Researcher: The target is the Transposase IS110-like N-terminal domain-containing protein from Enterobacterales.

Target sequence: MTAIDQFAAHIGLDWADKKHDVCVQFKNGERVFHVIEHTAEALDVWLTELHQKVKGRIAVALELKKGPVVYALQKYPFITVFPVHALSLARYRQAFSPSGAKDDPQDAELALELMLRY

Starting minibinder: HLTEDEVFLRLSNQFMIMAYERKKDPQILNKKVAKIHDLLMKKGQKYVDRYMALKEAGEDTEEKIKEILEEMLDEVFSSPEYQ

The two are predicted to dock like this:
């Protein structure tokens, strides 16, 4: 029952057409936000550099809409994927940001929170 | 008090943790995540209902929740859609 604590880092990922927003929480609790270009090369460079920094398994939460995002991640053996249902995101988006503003960093952090909270 | 959506999230997260612990090669599961998620969406309601019933009765012990999760794992991994 401590498996979520086994990860060297936790990522909330908001996969979008033009860019990917990520919220990374390191083992010490610090959170940082990044924006990754929408290319396979940019994602690969970023994940590889992160993995070399944290030297352990990485948990990634993301919404499985339909599409290539989960397939893009499947080739990385250090990644464990936690799928998040769209209705859960929508409901907790209201609680997390009541104004309804659609800021991509908020969605990435929300996905992270749903993985960490539950 | 957890809503049904919150219970589904909890069960789904614990399911993924336990699934990766059972498989020694994470890349096997990484290839199946979309199928697993689809199966959890289609078959998960009965497990959510069981969790909720245990919680309402004050019987949601760690052991009984683990039993729910073990049954979820068995059903998903034995599904033709997964295989």
């Amino acid at each position: 029952m401590t498996a979520i604590d086994q990860f060297a880092a936790h990522i909330g990922l908001d996969w979008a057409d033009k860019k990917h927003d990520v919220c990374v929480q390191f083992k010490n609790g610090e959170r940082v936000f990044h924006v990754i270009e929408h290319t396979a090369e940019a994602l690969d460079v970023w994940l590889t550099e992160l993995h070399q920094k944290v030297k352990g398994r990485i948990a990634v939460a993301l919404e499985l809409k339909k599409g290539p995002v989960v397939y893009a991640l499947q080739k990385y053996p250090f990644i464990t994927v936690f799928p998040v249902h769209a209705l859960s995101l929508a409901r907790y988006r209201q609680a997390f940001s009541p104004s309804g503003a659609k800021d991509d960093p908020q969605d990435a952090e929300l996905a992270l929170e749903l993985m960490l909270r539950y | 008090h957890l809503t049904e959506d919150e219970v589904f999230l909890r069960l789904s997260n614990q399911f993924m943790i336990m699934a990766y612990e059972r498989k020694k090669d994470p890349q096997i599961l990484n290839k199946k995540v979309a199928k697993i998620h689809d199966l959890l969406m289609k078959k998960g309601q009965k497990y959510v209902d069981r969790y909720m019933a245990l919680k309402e009765a004050g019987e949601d012990t760690e052991e009984k929740i683990k039993e729910i999760l073990e049954e979820m794992l068995d059903e998903v991994f034995s599904s033709p859609e997964y295989q």

Modeller: All structures and binding outcomes here are computed predictions, with no measurements behind them.

Researcher: Binder H37, in helix 2, rests against target L64 and P83. In which direction does H37->S push predicted binding?

Modeller: Nowhere; it stays about level, and the starting design remains the parent sequence. Serine keeps target P83 but falls short of L64, which suggests that this contact with L64 is dispensable.

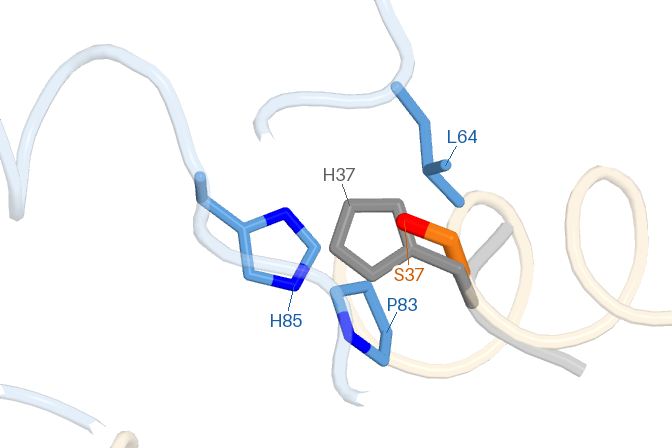
Binder H37->S beside target L64, P83 and H85, with the old side chain gray, the new one orange and target residues blue. Throughout, dashed lines are the polar contacts of just the one model drawn; a bond that most other predictions lack is treated as absent in the text.

Researcher: Binder E6, in helix 1, lies against target Y92 and Y118 and hydrogen-bonds to both. Tell me whether E6->F leaves binding better or worse than in the parent sequence.

Modeller: Far worse, by prediction. The mutant cannot be placed reliably on the target, so its contacts are unknown. Phenylalanine cannot accept hydrogen bonds from tyrosine hydroxyls as glutamate does, which may explain the loss.

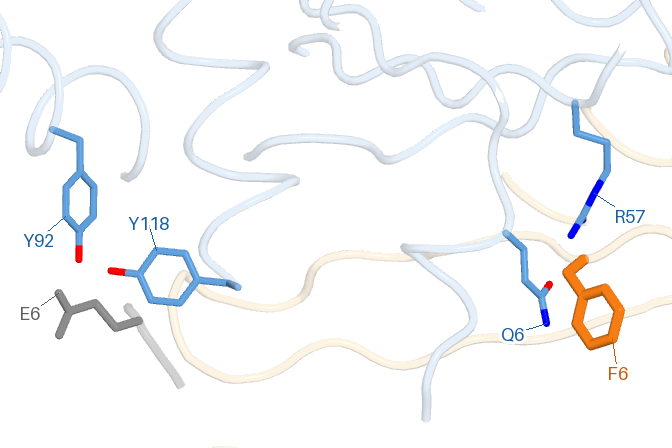
Binder E6->F, overlaid on the earlier design's pose, with target Q6, R57, Y92 and Y118.

Researcher: Binder L9, in helix 1, touches target S88 and Y118. How does L9->M look for binding?

Modeller: Promising: predicted binding improves, and this mutant becomes the parent sequence. Methionine keeps those partners and adds target V84 and H85, probably because its flexible, unbranched chain follows the surface better. Nearby, binder D5 gains hydrogen bonds to target S88 and binder F8 meets target H85, although binder V33 loses target V70.

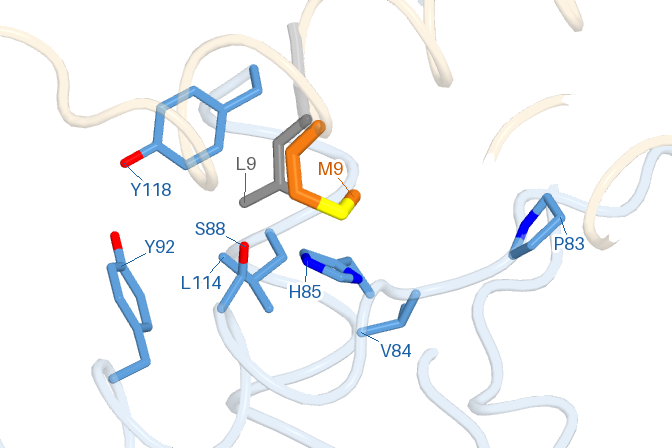
Binder L9->M among target V84, H85, S88, L114 and Y118.

Researcher: Binder A34, in helix 2, only grazes target L64. True or false: relative to the parent sequence, A34->Q would favor binding.

Modeller: True, as modelled, so Q34 joins M9 in the parent sequence. Glutamine settles against target L64, and its longer chain plausibly covers nonpolar surface that alanine hardly reaches. The gain comes despite binder N30 losing its hydrogen bond to the backbone of target Y76.

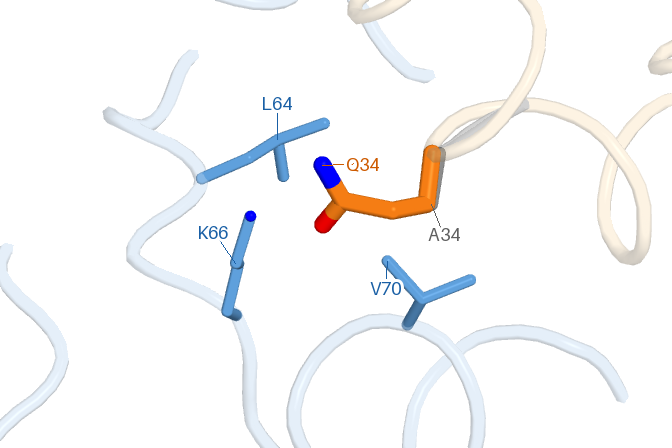
Binder A34->Q near target L64, K66 and V70.

Researcher: Binder M41, in helix 2, leans on target H85. In which direction does M41->E push binding?

Modeller: It is predicted to stay put, so M41 is kept. Glutamate hydrogen-bonds to target H85 in place of the packing contact, apparently an even trade against a ring suited to either interaction.

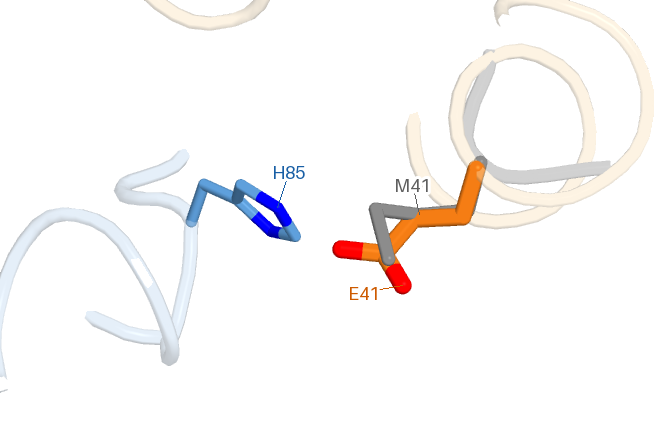
Binder M41->E next to target H85.

Researcher: Binder D5, in helix 1, touches target S88 and R91, with a backbone hydrogen bond to the serine and a salt bridge to the arginine. Tell me whether D5->E leaves binding better or worse.

Modeller: Neither; computed binding looks about equal, and D5 stays. Glutamate packs less against target R91 but preserves the salt bridge and backbone bond, so the charge may matter more than the length.

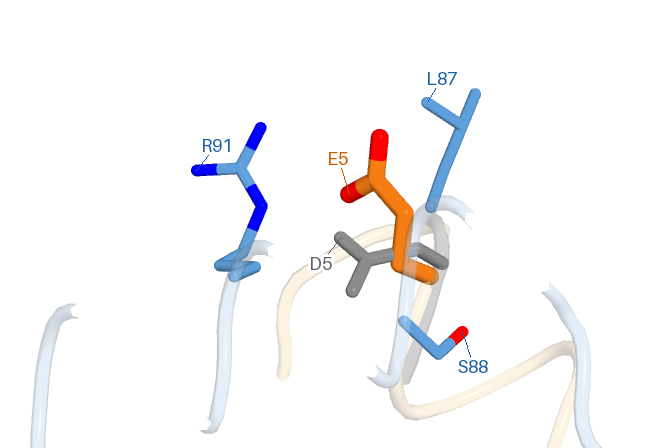
Binder D5->E with target L87, S88 and R91.

Researcher: Binder H37 still sits against target L64 and P83. How does H37->I look for binding?

Modeller: Poor; predicted binding deteriorates sharply. Isoleucine touches the same residues, but binder M9 loses target S88, and binder N13 and Y20 lose hydrogen bonds to the target backbone at L114 and V81, respectively. Since serine is tolerated, losing histidine is unlikely to be the cause. Isoleucine's bulk, branching close to the backbone, may shift how the helices sit.

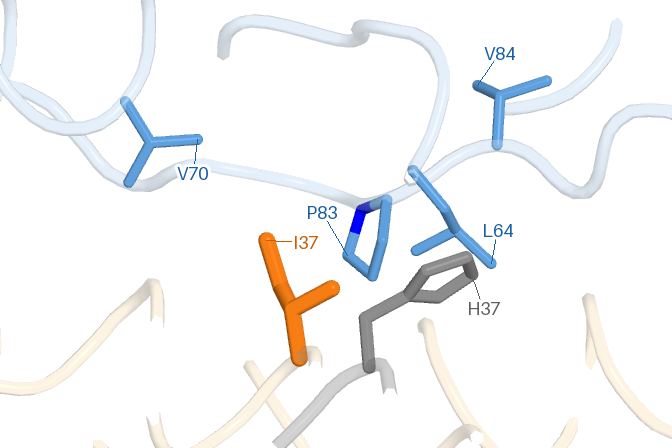
Binder H37->I beside target L64, V70, P83 and V84.

Researcher: Binder T3, in the loop before helix 1, just brushes target R91. True or false: relative to the parent sequence, T3->Q would favor binding.

Modeller: False; it is expected to disfavor binding. Glutamine finds no lasting partner on the target, though binder N30 regains its bond to the backbone of target Y76. These contacts explain little. Threonine can cap the start of a helix with its hydroxyl, and glutamine may do that job less well.

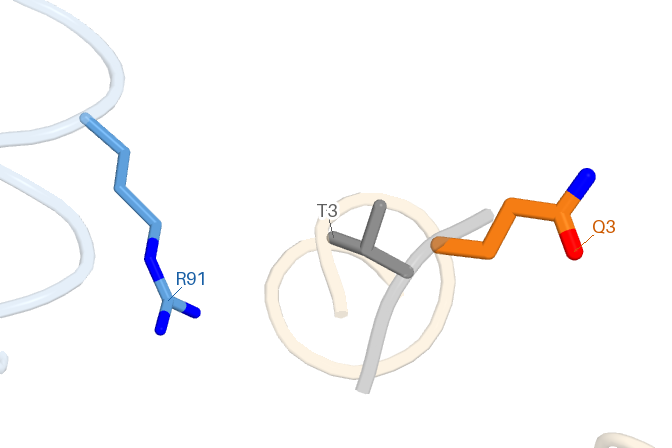
Binder T3->Q near target R91.

Researcher: Binder M9 now nestles among target V84, H85, S88, L114 and Y118. In which direction does M9->H push binding?

Modeller: Steeply downward, in the prediction. Histidine keeps target L114 and Y118 and hydrogen-bonds to the L114 backbone, but gives up V84, H85 and S88. Binder V33 also picks up target L64. The likely lesson is that a new hydrogen bond cannot repay the loss of methionine's broad fit.

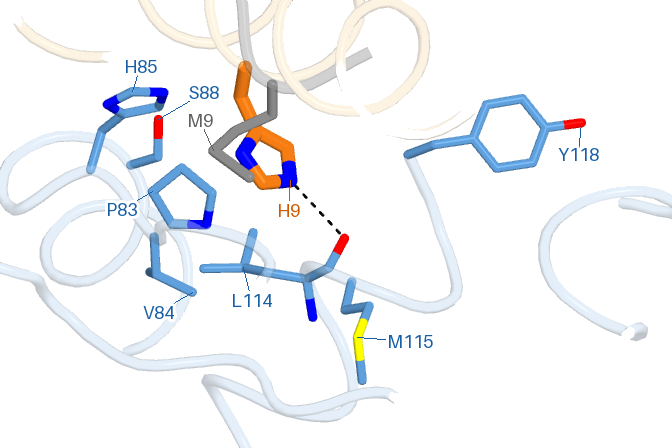
Binder M9->H among target V84, H85, S88, L114 and Y118.

Researcher: Binder L69, in helix 3, has no persistent contact with the target. Tell me whether L69->M leaves binding better or worse.

Modeller: Neither; modelled binding is much the same, and L69 stays. Methionine does not engage the target either, so this conservative replacement presumably leaves the interface undisturbed.

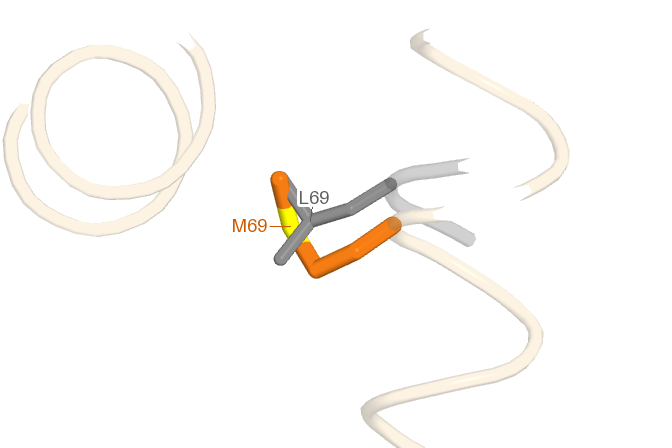
Binder L69->M, with no target residue close enough to draw.

Researcher: Binder K31, in helix 2, lies along target Q74. How does K31->Q look for binding?

Modeller: Unremarkable, with predicted binding essentially unchanged, so K31 is kept. Glutamine also lies along target Q74, and binder N30 recovers its bond to the backbone of target Y76. The positive charge seems unnecessary for this contact.

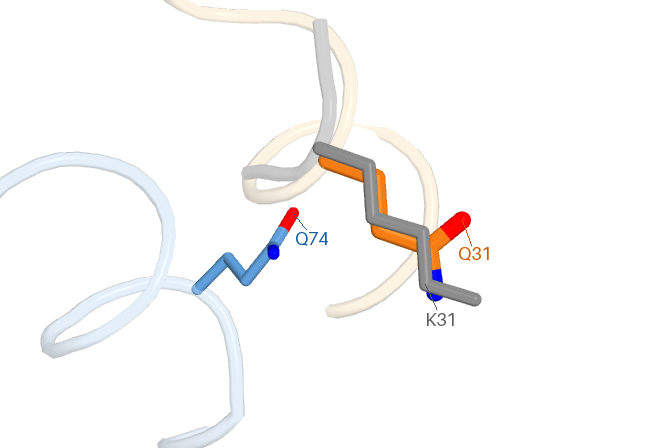
Binder K31->Q next to target Q74.

Researcher: Binder I17, in helix 1, presses against target A3, I4 and F82. True or false: relative to the parent sequence, I17->V would favor binding.

Modeller: False; computed binding weakens. Valine retains target A3 and F82 but loses I4. Being one carbon smaller, it probably covers this hydrophobic patch less completely.

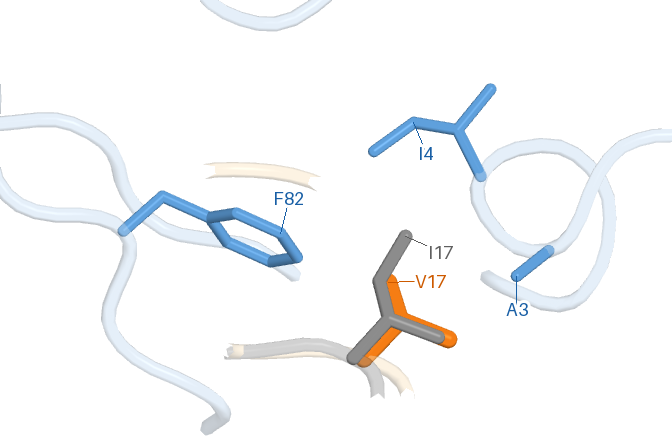
Binder I17->V with target A3, I4 and F82.

Researcher: Binder F8, in helix 1, rests on target H85. In which direction does F8->P push binding?

Modeller: Downward, by a large predicted margin. Proline has no stable hold on the target, while binder I17 loses target I4 and binder V33 loses target P83. The bond from binder N30 to the backbone of target Y76 returns. Proline lacks the backbone NH that a helix relies on, so distortion of helix 1 may compound the loss of the aromatic contact.

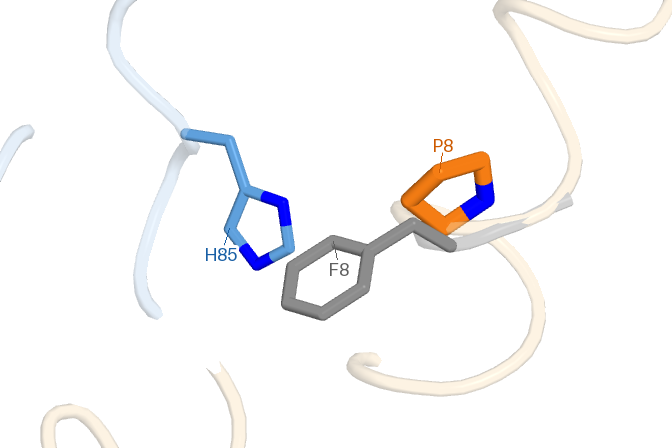
Binder F8->P beside target H85.

Researcher: Back to binder T3 and its glancing contact with target R91. Tell me whether T3->S leaves binding better or worse.

Modeller: Neither; expected binding is about equal, and T3 stays. Serine skims target R91 just as lightly. It shares the short hydroxyl-bearing side chain that glutamine lacks, which fits the helix-capping idea without proving it.

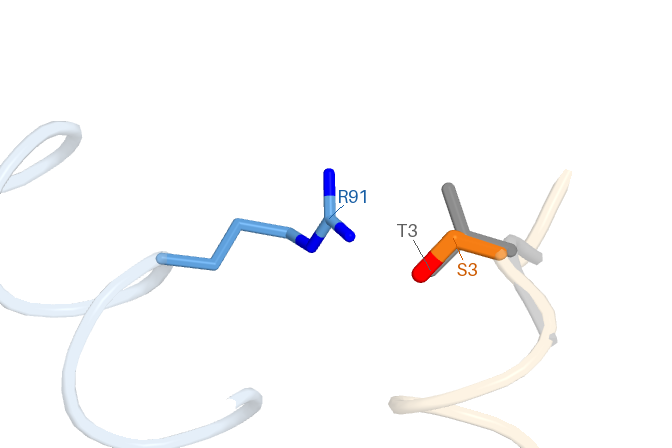
Binder T3->S near target R91.

Researcher: Binder M16, in helix 1, covers target F82 and P83. How does M16->W look for binding?

Modeller: Poor; modelled binding deteriorates. Tryptophan keeps both partners, while binder K31 parts from target Q74. The local contacts do not explain the decline, though the large, rigid ring might nudge the binder out of position.

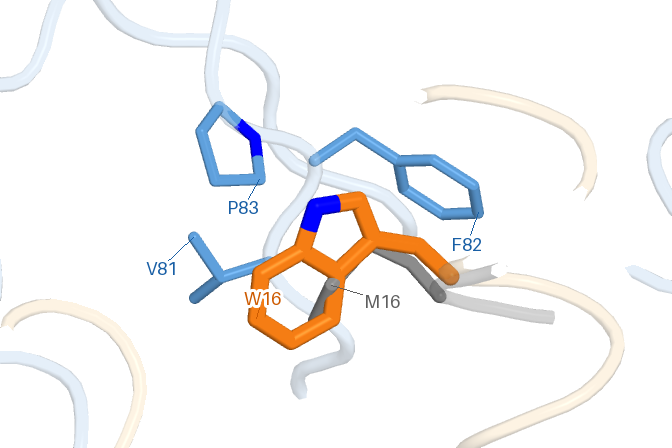
Binder M16->W with target V81, F82 and P83.

Researcher: Binder M9 spans target V84, H85, S88, L114 and Y118. True or false: relative to the parent sequence, M9->W would favor binding.

Modeller: False; it is predicted to disfavor binding strongly. Tryptophan touches target V84, S88 and Y118 and hydrogen-bonds to S88, but misses H85 and L114. Binder I17 also loses target I4. Taken with leucine and histidine, this suggests that a flexible, unbranched chain fills the site better than a branched one or a ring.

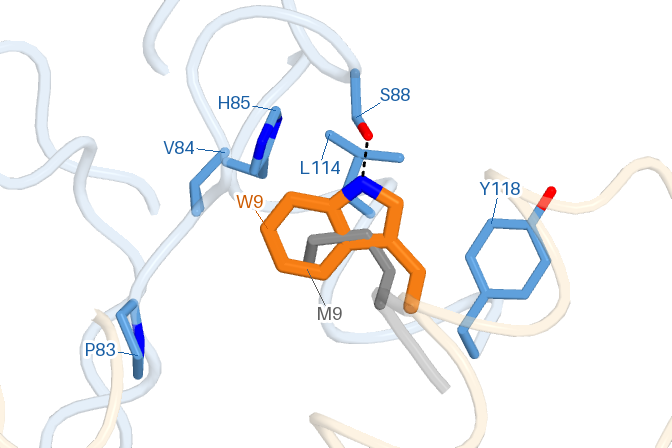
Binder M9->W among target V84, H85, S88, L114 and Y118.

Researcher: Binder Y20, in helix 1, sits on target T80 and hydrogen-bonds to the backbone of target V81. In which direction does Y20->L push binding?

Modeller: Upward, by a large predicted margin, and L20 enters the parent sequence. Leucine itself makes only faint contact with target Q6, F7, R57 and T80. The gains appear in helix 2: binder P26 meets target T80, binder Q27 meets target Y76, and binder N30 takes over the hydrogen bond to the backbone of target V81. Removing the bulky tyrosine may let helix 2 settle closer to this target strand.

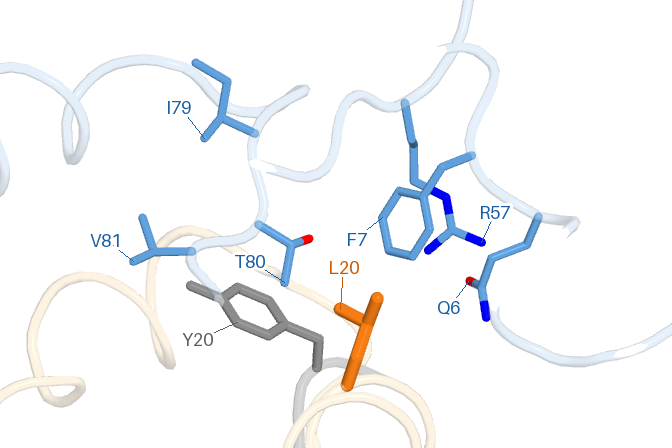
Binder Y20->L near target Q6, F7, R57, T80 and V81.

Researcher: In this parent sequence, binder H37 touches target L64, P83 and H85. Tell me whether H37->S now leaves binding better or worse.

Modeller: Neither; predicted binding again looks about equal, so H37 stays. Serine keeps only target P83. Binder S12 gains a hydrogen bond to target H85, while binder M9 loses target V84 and binder N13 loses target F82. The gain and the losses may roughly cancel.

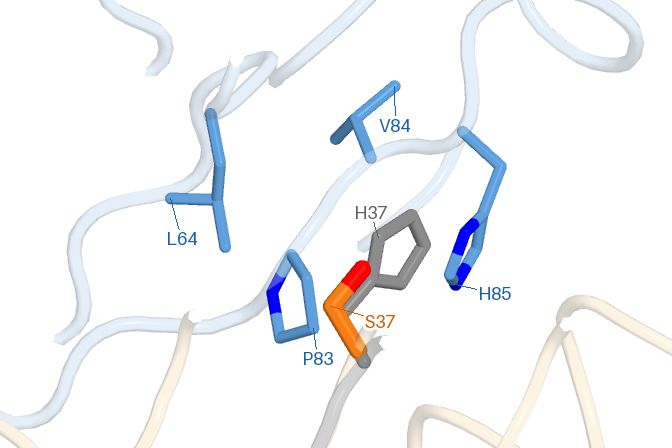
Binder H37->S beside target L64, P83, V84 and H85.

Researcher: Which design comes out best overall?

Modeller: The one carrying L9->M, A34->Q and Y20->L. Its predicted binding is far better than the starting design's, and its interface is modelled with confidence.

Final sequence: HLTEDEVFMRLSNQFMIMALERKKDPQILNKKVQKIHDLLMKKGQKYVDRYMALKEAGEDTEEKIKEILEEMLDEVFSSPEYQ

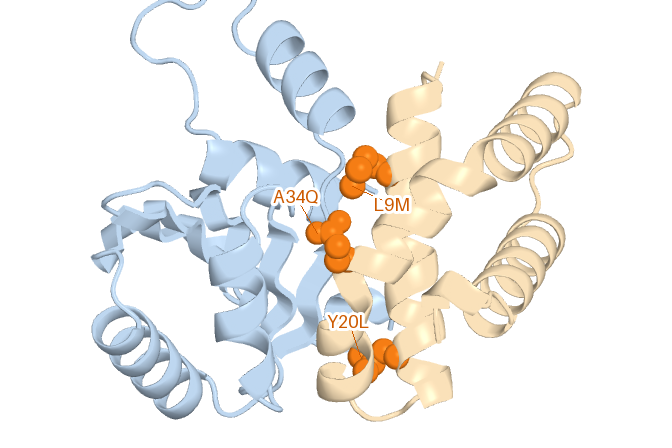
The whole final complex, with the target pale blue, the binder pale orange and the side chains that differ from the start as orange spheres.

Researcher: What does this target want from a binder?

Modeller: The predictions favor two helices fitted around the target strand from I79 to P83 and its neighboring surfaces. On binder helix 1, they favor flexible methionine at 9, reaching from target V84 and H85 to L114 and Y118, along with methionine at 16 and isoleucine at 17 around target F82. They also favor keeping binder E6 for its hydrogen bond to target Y118, and either acidic residue at 5 opposite target R91.

On binder helix 2, glutamine at 34 is preferred to alanine against target L64. Leucine at binder position 20 appears to give this helix room to approach. The amides of binder N13, Q27 and N30 bond to the target backbone, though no replacement tests them. There is some freedom too, as the binder tolerates glutamine at 31, serine at 37 and glutamate at 41.

In the binder, the predictions argue most strongly against phenylalanine at 6, proline at 8, histidine or tryptophan at 9, and isoleucine at 37. They also disfavor tryptophan at 16, valine at 17, and glutamine in place of threonine or serine at 3.